Q: Which surface does this minibinder cover on its target, a CheW-like domain-containing protein from Jeotgalibaca?

Target: MEQFILFEANTQKIALPIQVVERIIEFDKGIAIPDTSDYLMGLHRYNDENLVLIDMNMRLFKTPIQATEDSKIIVVDWKDKKLGLAVDQVTTVQRFESNPNQKQSDENKTKYIVETFQLNDEIILHLDVEQLFQDEASNEIMIVLAK

Starting binder: MKPHEFVDMIYDEFDSRGITDDEALATEVARRARERGYDKGDLDFAKLILAYEYGVDEDLADEVLLR

The two are predicted to dock like this:
Amino acid sequence: MEQFILFEANTQKIALPIQVVERIIEFDKGIAIPDTSDYLMGLHRYNDENLVLIDMNMRLFKTPIQATEDSKIIVVDWKDKKLGLAVDQVTTVQRFESNPNQKQSDENKTKYIVETFQLNDEIILHLDVEQLFQDEASNEIMIVLAK
Amino acid sequence: MKPHEFVDMIYDEFDSRGITDDEALATEVARRARERGYDKGDLDFAKLILAYEYGVDEDLADEVLLR
């Protein structure tokens, strides 16, 4: 069984493998980035580097995060870089039996959803952050980070 | 060191010494986290690990780490 951190975006419970999480920090909108995708929320100064902030509500559900005192930034590893994922709240740590080779029949539509779990009759989406930000999204993020 | 590895390490030290006092564990986690410069969000994560992985009472962990 593997450990996952669970968070919420727009009431949907989402799981990330705990080993990809570097830290959780308090929510911060950062400094706005002009002419970028709507889910690139801003830049945040982090350990003498810039951290790109991703609005996970906007990325997954096309509605901006509504920040509260429960909102957090999850700092994750991504392609030898760090991303800050803005989320509605971090809820728990949970162990699940992960079977990522279980077949998804739609090969291109939900690649970033590795599998689903159930907890208390709720569906939990196991997301792959690297798959979530590929191709044009990866290039855009890399350009912003290169500044 | 990532927060889960950090808490796991301290728990293992306490367990190897036969120390089962949850308040002592949470207090030491809080002390070392602050020495490393963990902020409130990192302490929230450490609380989650203590509570859900190691069975420390959530209100106790909250009191020690976040107040």

A: It covers the target's Ile18 to Glu26, mostly strand, and a second strand around Val93, chiefly using its N-terminus and third helix. All structures and outcomes here are computed, with no binding measured.

Q: The binder's Leu48 and Tyr52 both rest on target Thr92. Would ordering L48F with Y52D give me a better binder?

A: Yes, a better one is predicted, and it becomes the baseline. Phe48 spans target Thr91 to Val93, while Asp52 hydrogen-bonds to Gln3 and forms a salt bridge with Arg95. Either mutation could be responsible.

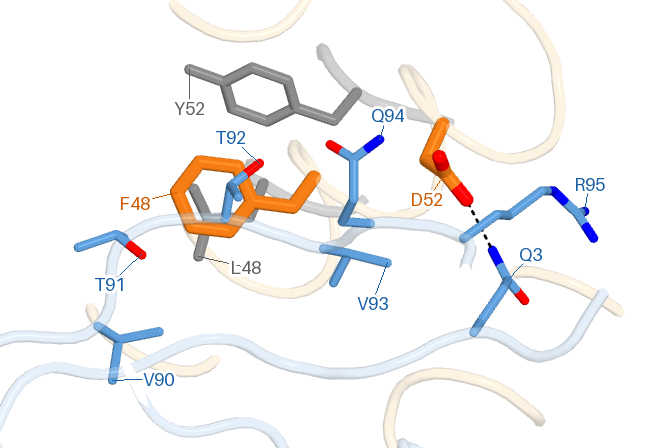
L48F and Y52D near Gln3 and Val90 to Arg95, with old side chains gray, new ones orange and target residues blue. Throughout, dashed lines are the polar contacts of just the one model drawn; the text goes by what most predictions agree on, which may be fewer bonds.

Q: Binder Asp42 pairs with target Arg23 and hydrogen-bonds to Ile24's backbone; Phe45 contacts Ile5, Ile18, Val21, Ile24 and Val93. Would D42E plus F45Y be an upgrade?

A: No, a large predicted downgrade, with no reliable placement. A longer acid may misalign the polar contacts, or a hydroxyl may suit that greasy patch poorly.

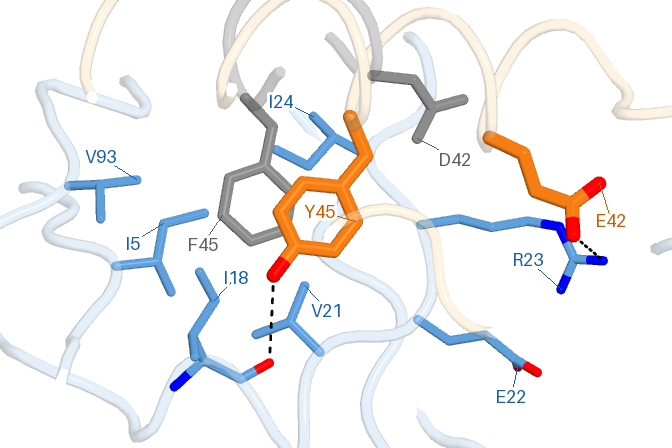
D42E and F45Y near Ile5, Ile18, Arg23 and Ile24.

Q: Binder Glu53 lies against target Gln3. Would E53M help or hurt?

A: Neither, really, in the prediction, so the baseline stays. Methionine also touches Gln3, suggesting the charge is dispensable.

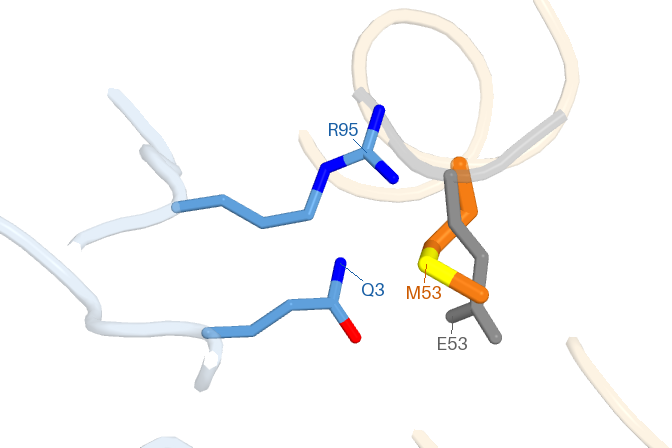
E53M beside Gln3 and Arg95.

Q: Binder Lys2 contacts target Gln19 and Val21 and pairs with Asp77; Tyr38 leans on Arg23. Claim: K2E with Y38S beats the baseline. Agree?

A: Disagree; predicted binding is far worse, and the pose is uncertain. Asp77 may repel glutamate, and serine probably covers less of Arg23.

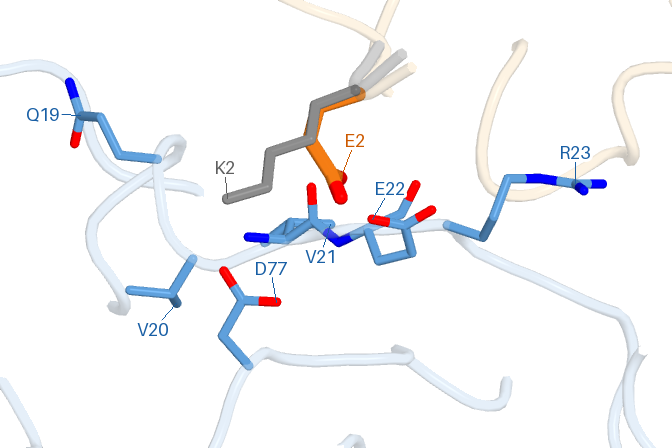
K2E near Gln19 and Asp77, overlaid on the baseline pose.

Q: What verdict would you give K2Q, F45I, F48V and E58D together? Besides the Lys2 and Phe45 contacts, binder Phe48 covers target Thr91 to Val93, and Glu58 grazes Thr92.

A: Very unfavourable; modelled binding plunges, and no dependable pose emerges. Losing the aromatic rings or lysine's charge could explain it.

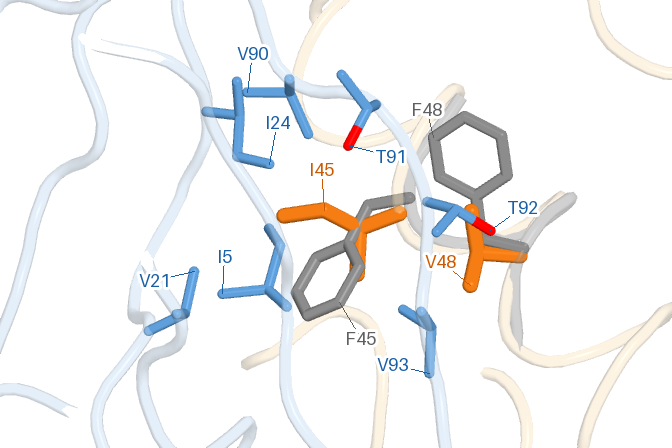
F45I and F48V near Ile5, Ile24 and Val93, overlaid on the baseline pose.

Q: Binder Tyr38 rests on target Arg23, and Asp52 engages Gln3 and Arg95. Would ordering Y38P with D52Y get me a better binder?

A: No, a much worse one is expected, with no settled pose. The starting design accommodates Tyr52, so proline distorting the loop is a reasonable suspicion.

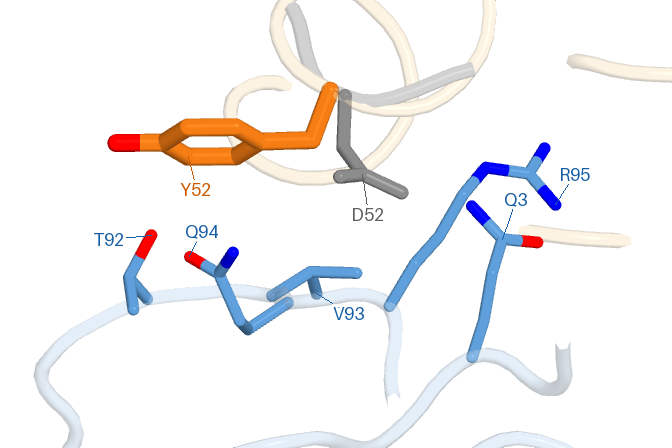
D52Y near Gln3 and Arg95, overlaid on the baseline pose.

Q: Binder His4 touches target Ile18 and Gln19, and Asp42 holds Arg23 and Ile24. Suppose someone swaps in H4L and D42E. An upgrade?

A: No, a steep computed downgrade, again without a trustworthy pose. Both variants carrying Glu42 fare badly, hinting that aspartate's shorter reach matters, though neither isolates it.

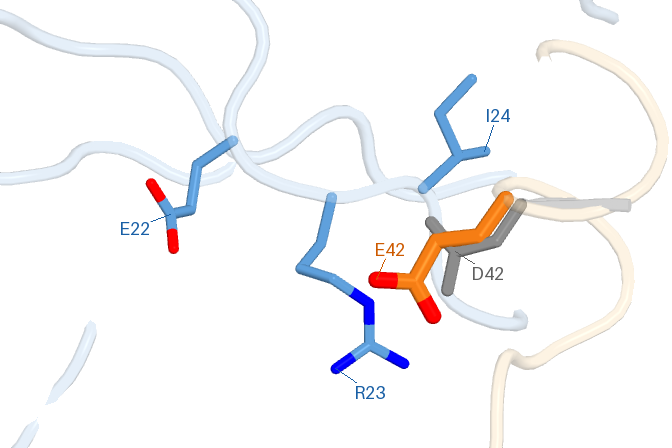
D42E beside Glu22 to Ile24, overlaid on the baseline pose.

Q: Binder Pro3 only brushes target Val21 and Glu22. Would P3L help or hurt?

A: It is predicted to help greatly, and becomes the baseline. Leu3 packs against target Arg23 and makes a backbone hydrogen bond with Val21. Unlike proline, leucine has a backbone NH to donate, which plausibly helps it join the strand's edge.

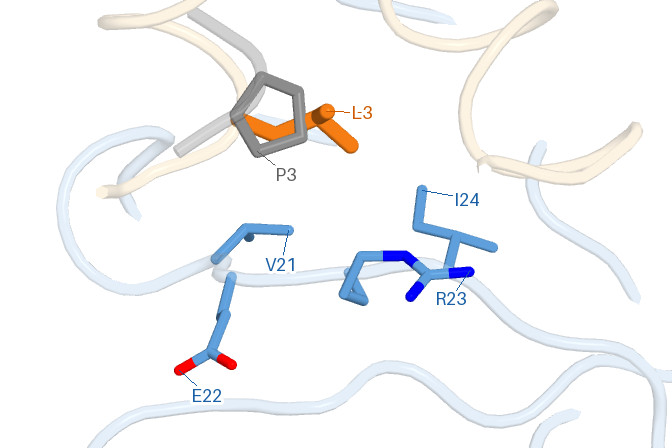
P3L alongside Val21 to Ile24.

Q: Binder Tyr38 still covers target Arg23, and Asp52 contacts Gln3, Val93 and Arg95. Claim: Y38G with D52P binds better. Agree?

A: Disagree; it is modelled as far worse. Gly38 hardly reaches Arg23, while Pro52 loses the polar contacts and merely skims Thr92 and Val93. Proline may also disturb the helix.

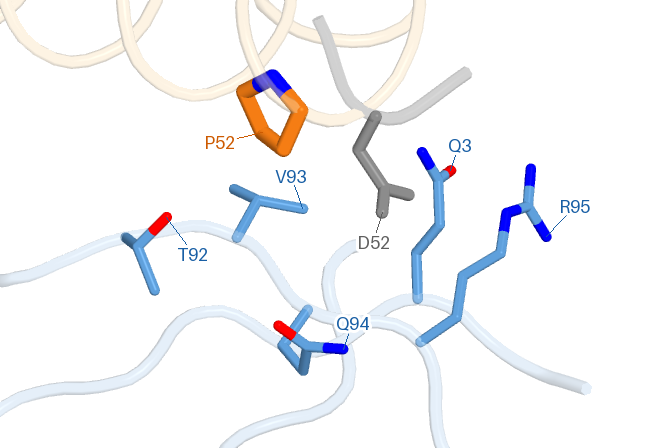
D52P near Gln3 and Thr92 to Arg95.

Q: What is your verdict on K2P with D52E? Binder Lys2 now contacts target Val20, Glu22 and Asp77, while Asp52 pairs with Arg95.

A: Strongly unfavourable; predicted binding falls. Both new residues make only glancing contact and neither keeps its salt bridge, which may explain the drop.

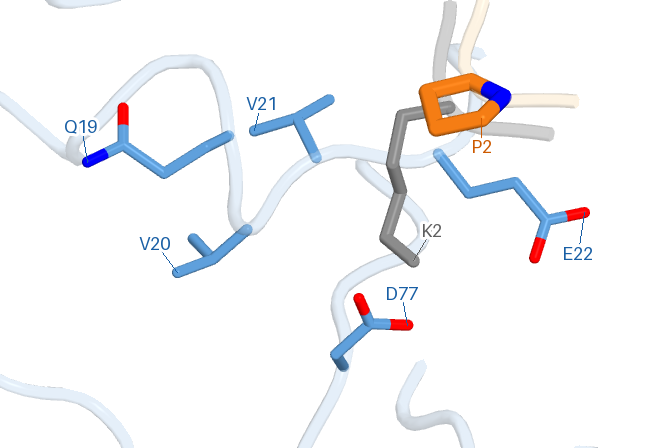
K2P near Gln19 to Glu22 and Asp77.

Q: Would ordering G37D, D42N, F45N and E53D improve my binder? Its Gly37 grazes target Arg23, Asp42 holds Arg23 and Ile24, Phe45 covers the hydrophobic patch, and Glu53 bonds to Gln3 and Arg95.

A: No, expect a far worse binder, with no convincing placement. Asn42 lacks the charge and Asn45 is small and polar, but the blame cannot be apportioned.

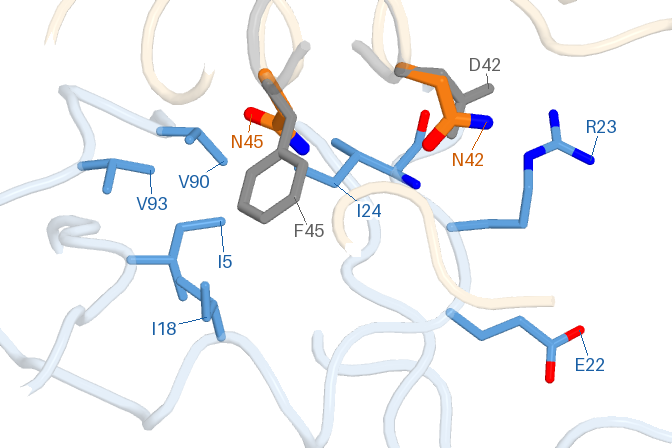
F45N and D42N near Ile5, Ile18, Arg23 and Ile24, overlaid on the baseline pose.

Q: Would D44L, F48Y, D52H and L66F be an upgrade? Binder Asp44 and Leu66 lack steady target contacts, Phe48 covers Thr91 to Val93, and Asp52 engages Gln3 and Arg95.

A: Yes, a predicted upgrade, and the new baseline. Leu44 reaches target Val90, Tyr48 adds a hydrogen bond to Thr91's backbone, and His52 bonds to Thr92; Phe66 stays clear. Together these seem to outweigh the lost Arg95 salt bridge.

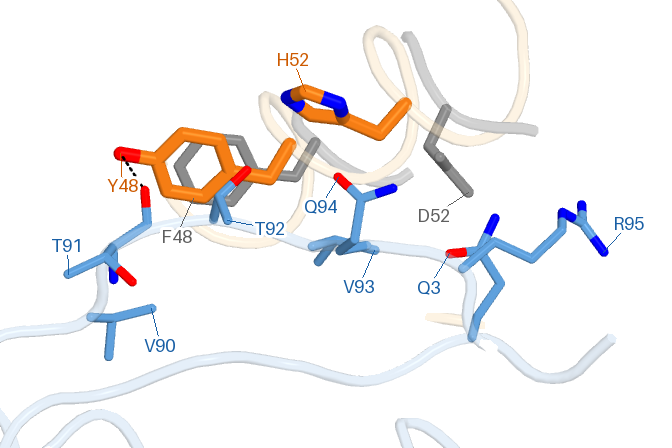
D52H and F48Y near Gln3 and Val90 to Arg95.

Q: Binder Gly41's backbone hydrogen-bonds to target Glu26, and Glu53 now just skims Gln3 and Arg95. Would G41D with E53L help or hurt?

A: Hurt badly, the prediction says. The binder shifts, with Asp41 against target Ile25 and Leu53 on Gln3 and Val93 to Arg95. Since methionine is tolerated at 53, the likelier cause is an acid crowding in near Glu26.

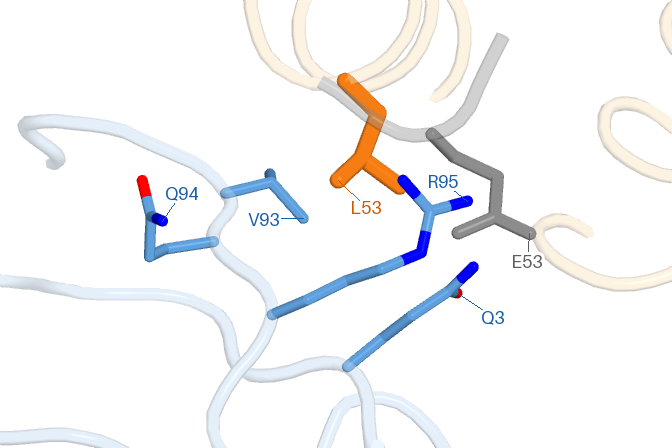
E53L near Gln3 and Val93 to Arg95.

Q: Binder Leu3 now bonds to target Glu22's backbone, and His4 touches Ile18. Claim: L3H with H4V is better. Agree?

A: Disagree; computed binding is far worse. His3 keeps the backbone bond and hydrogen-bonds to Arg23, while Val4 trades Ile18 for Val21 and Glu22. These contacts do not readily explain the loss.

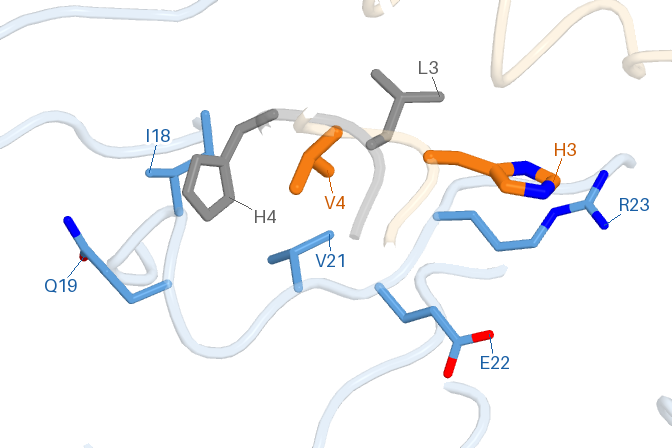
L3H and H4V near Ile18, Val21, Glu22 and Arg23.

Q: And your verdict on H4Y with A30R? Binder His4 rests on target Ile18; Ala30 has no lasting target contact.

A: Favourable; predicted binding rises, making this the baseline. Tyr4 covers target Ile18 and Gln19, while Arg30 stays off the interface. The larger ring might contribute, but is not tested alone.

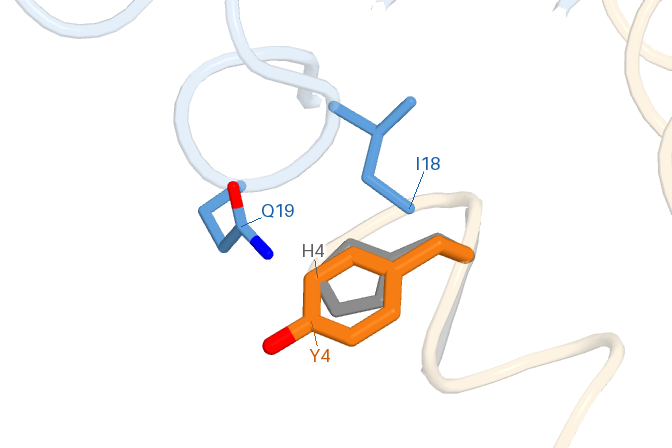
H4Y beside Ile18 and Gln19.

Q: Binder Tyr4 touches target Ile18 and Gln19, and Glu53 bonds to Gln3 and Arg95. Would ordering Y4H with E53M give a better binder?

A: No, an equivalent one is predicted, so the baseline stands. His4 keeps Ile18, and Met53 lies along Gln3 and Val93 to Arg95, perhaps replacing polar bonds with packing.

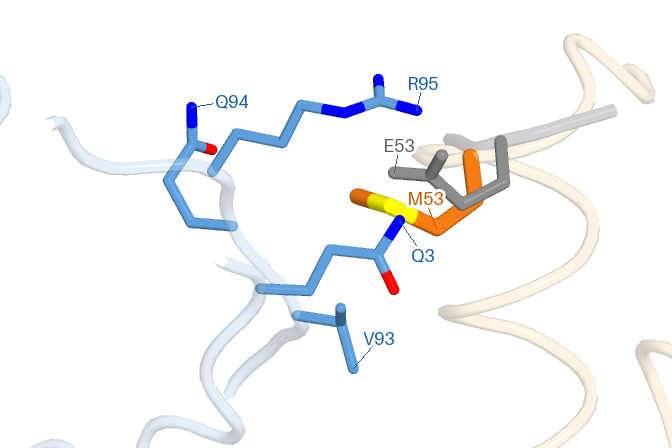
E53M near Gln3 and Val93 to Arg95.

Q: Suppose someone swaps in Y4H and S16A. Binder Tyr4 has those same contacts, and Ser16 has no steady ones. An upgrade?

A: No, more of a wash in the model. His4 retains target Ile18, and Ala16 stays away. Reverting Tyr4 again costs little, so Arg30 may contribute to the earlier gain, though contacts do not show how.

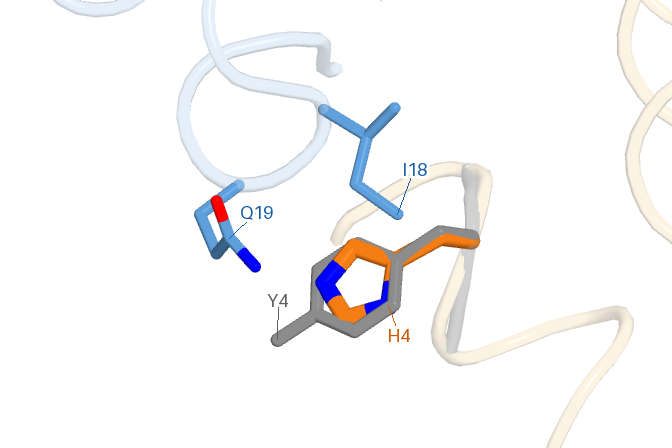
Y4H beside Ile18 and Gln19.

Q: Which design comes out best?

A: The baseline carrying P3L, H4Y, A30R, D44L, L48Y, Y52H and L66F, predicted to bind far better than the start, with a confidently modelled interface.

Final binder: MKLYEFVDMIYDEFDSRGITDDEALATEVRRRARERGYDKGDLLFAKYILAHEYGVDEDLADEVLFR

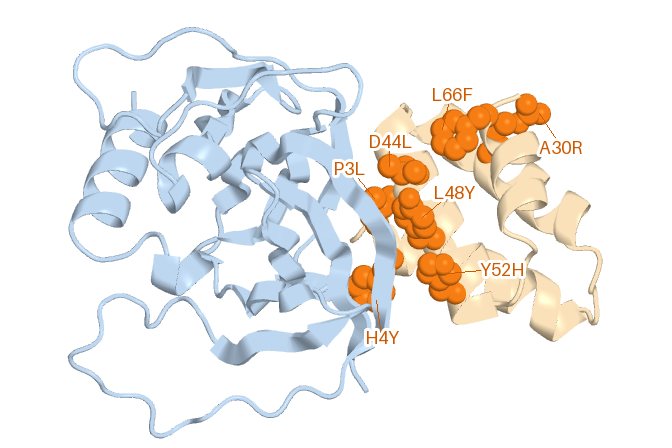
The final complex, with the target pale blue, the binder pale orange and side chains that differ from the start as orange spheres.

Q: What does this target want from a binder?

A: The predictions favour leucine over proline at binder position 3, bonding to the target's strand edge; this is the only gain traced to a single mutation. They favour keeping Lys2 by target Asp77, Tyr38 and Asp42 at Arg23, Gly41 by Glu26, and Phe45 on the hydrophobic patch.

Along target Val90 to Val93, they favour Leu44, an aromatic ring at 48 and a hydrogen-bonding residue such as His52. Position 4 accepts histidine or tyrosine, and 53 glutamate or methionine.

The predictions disfavour proline at 2, 38 or 52, added acids at 2 or 41, a longer acid at 42, and smaller or more polar residues at 45, though all these warnings come from combined mutations.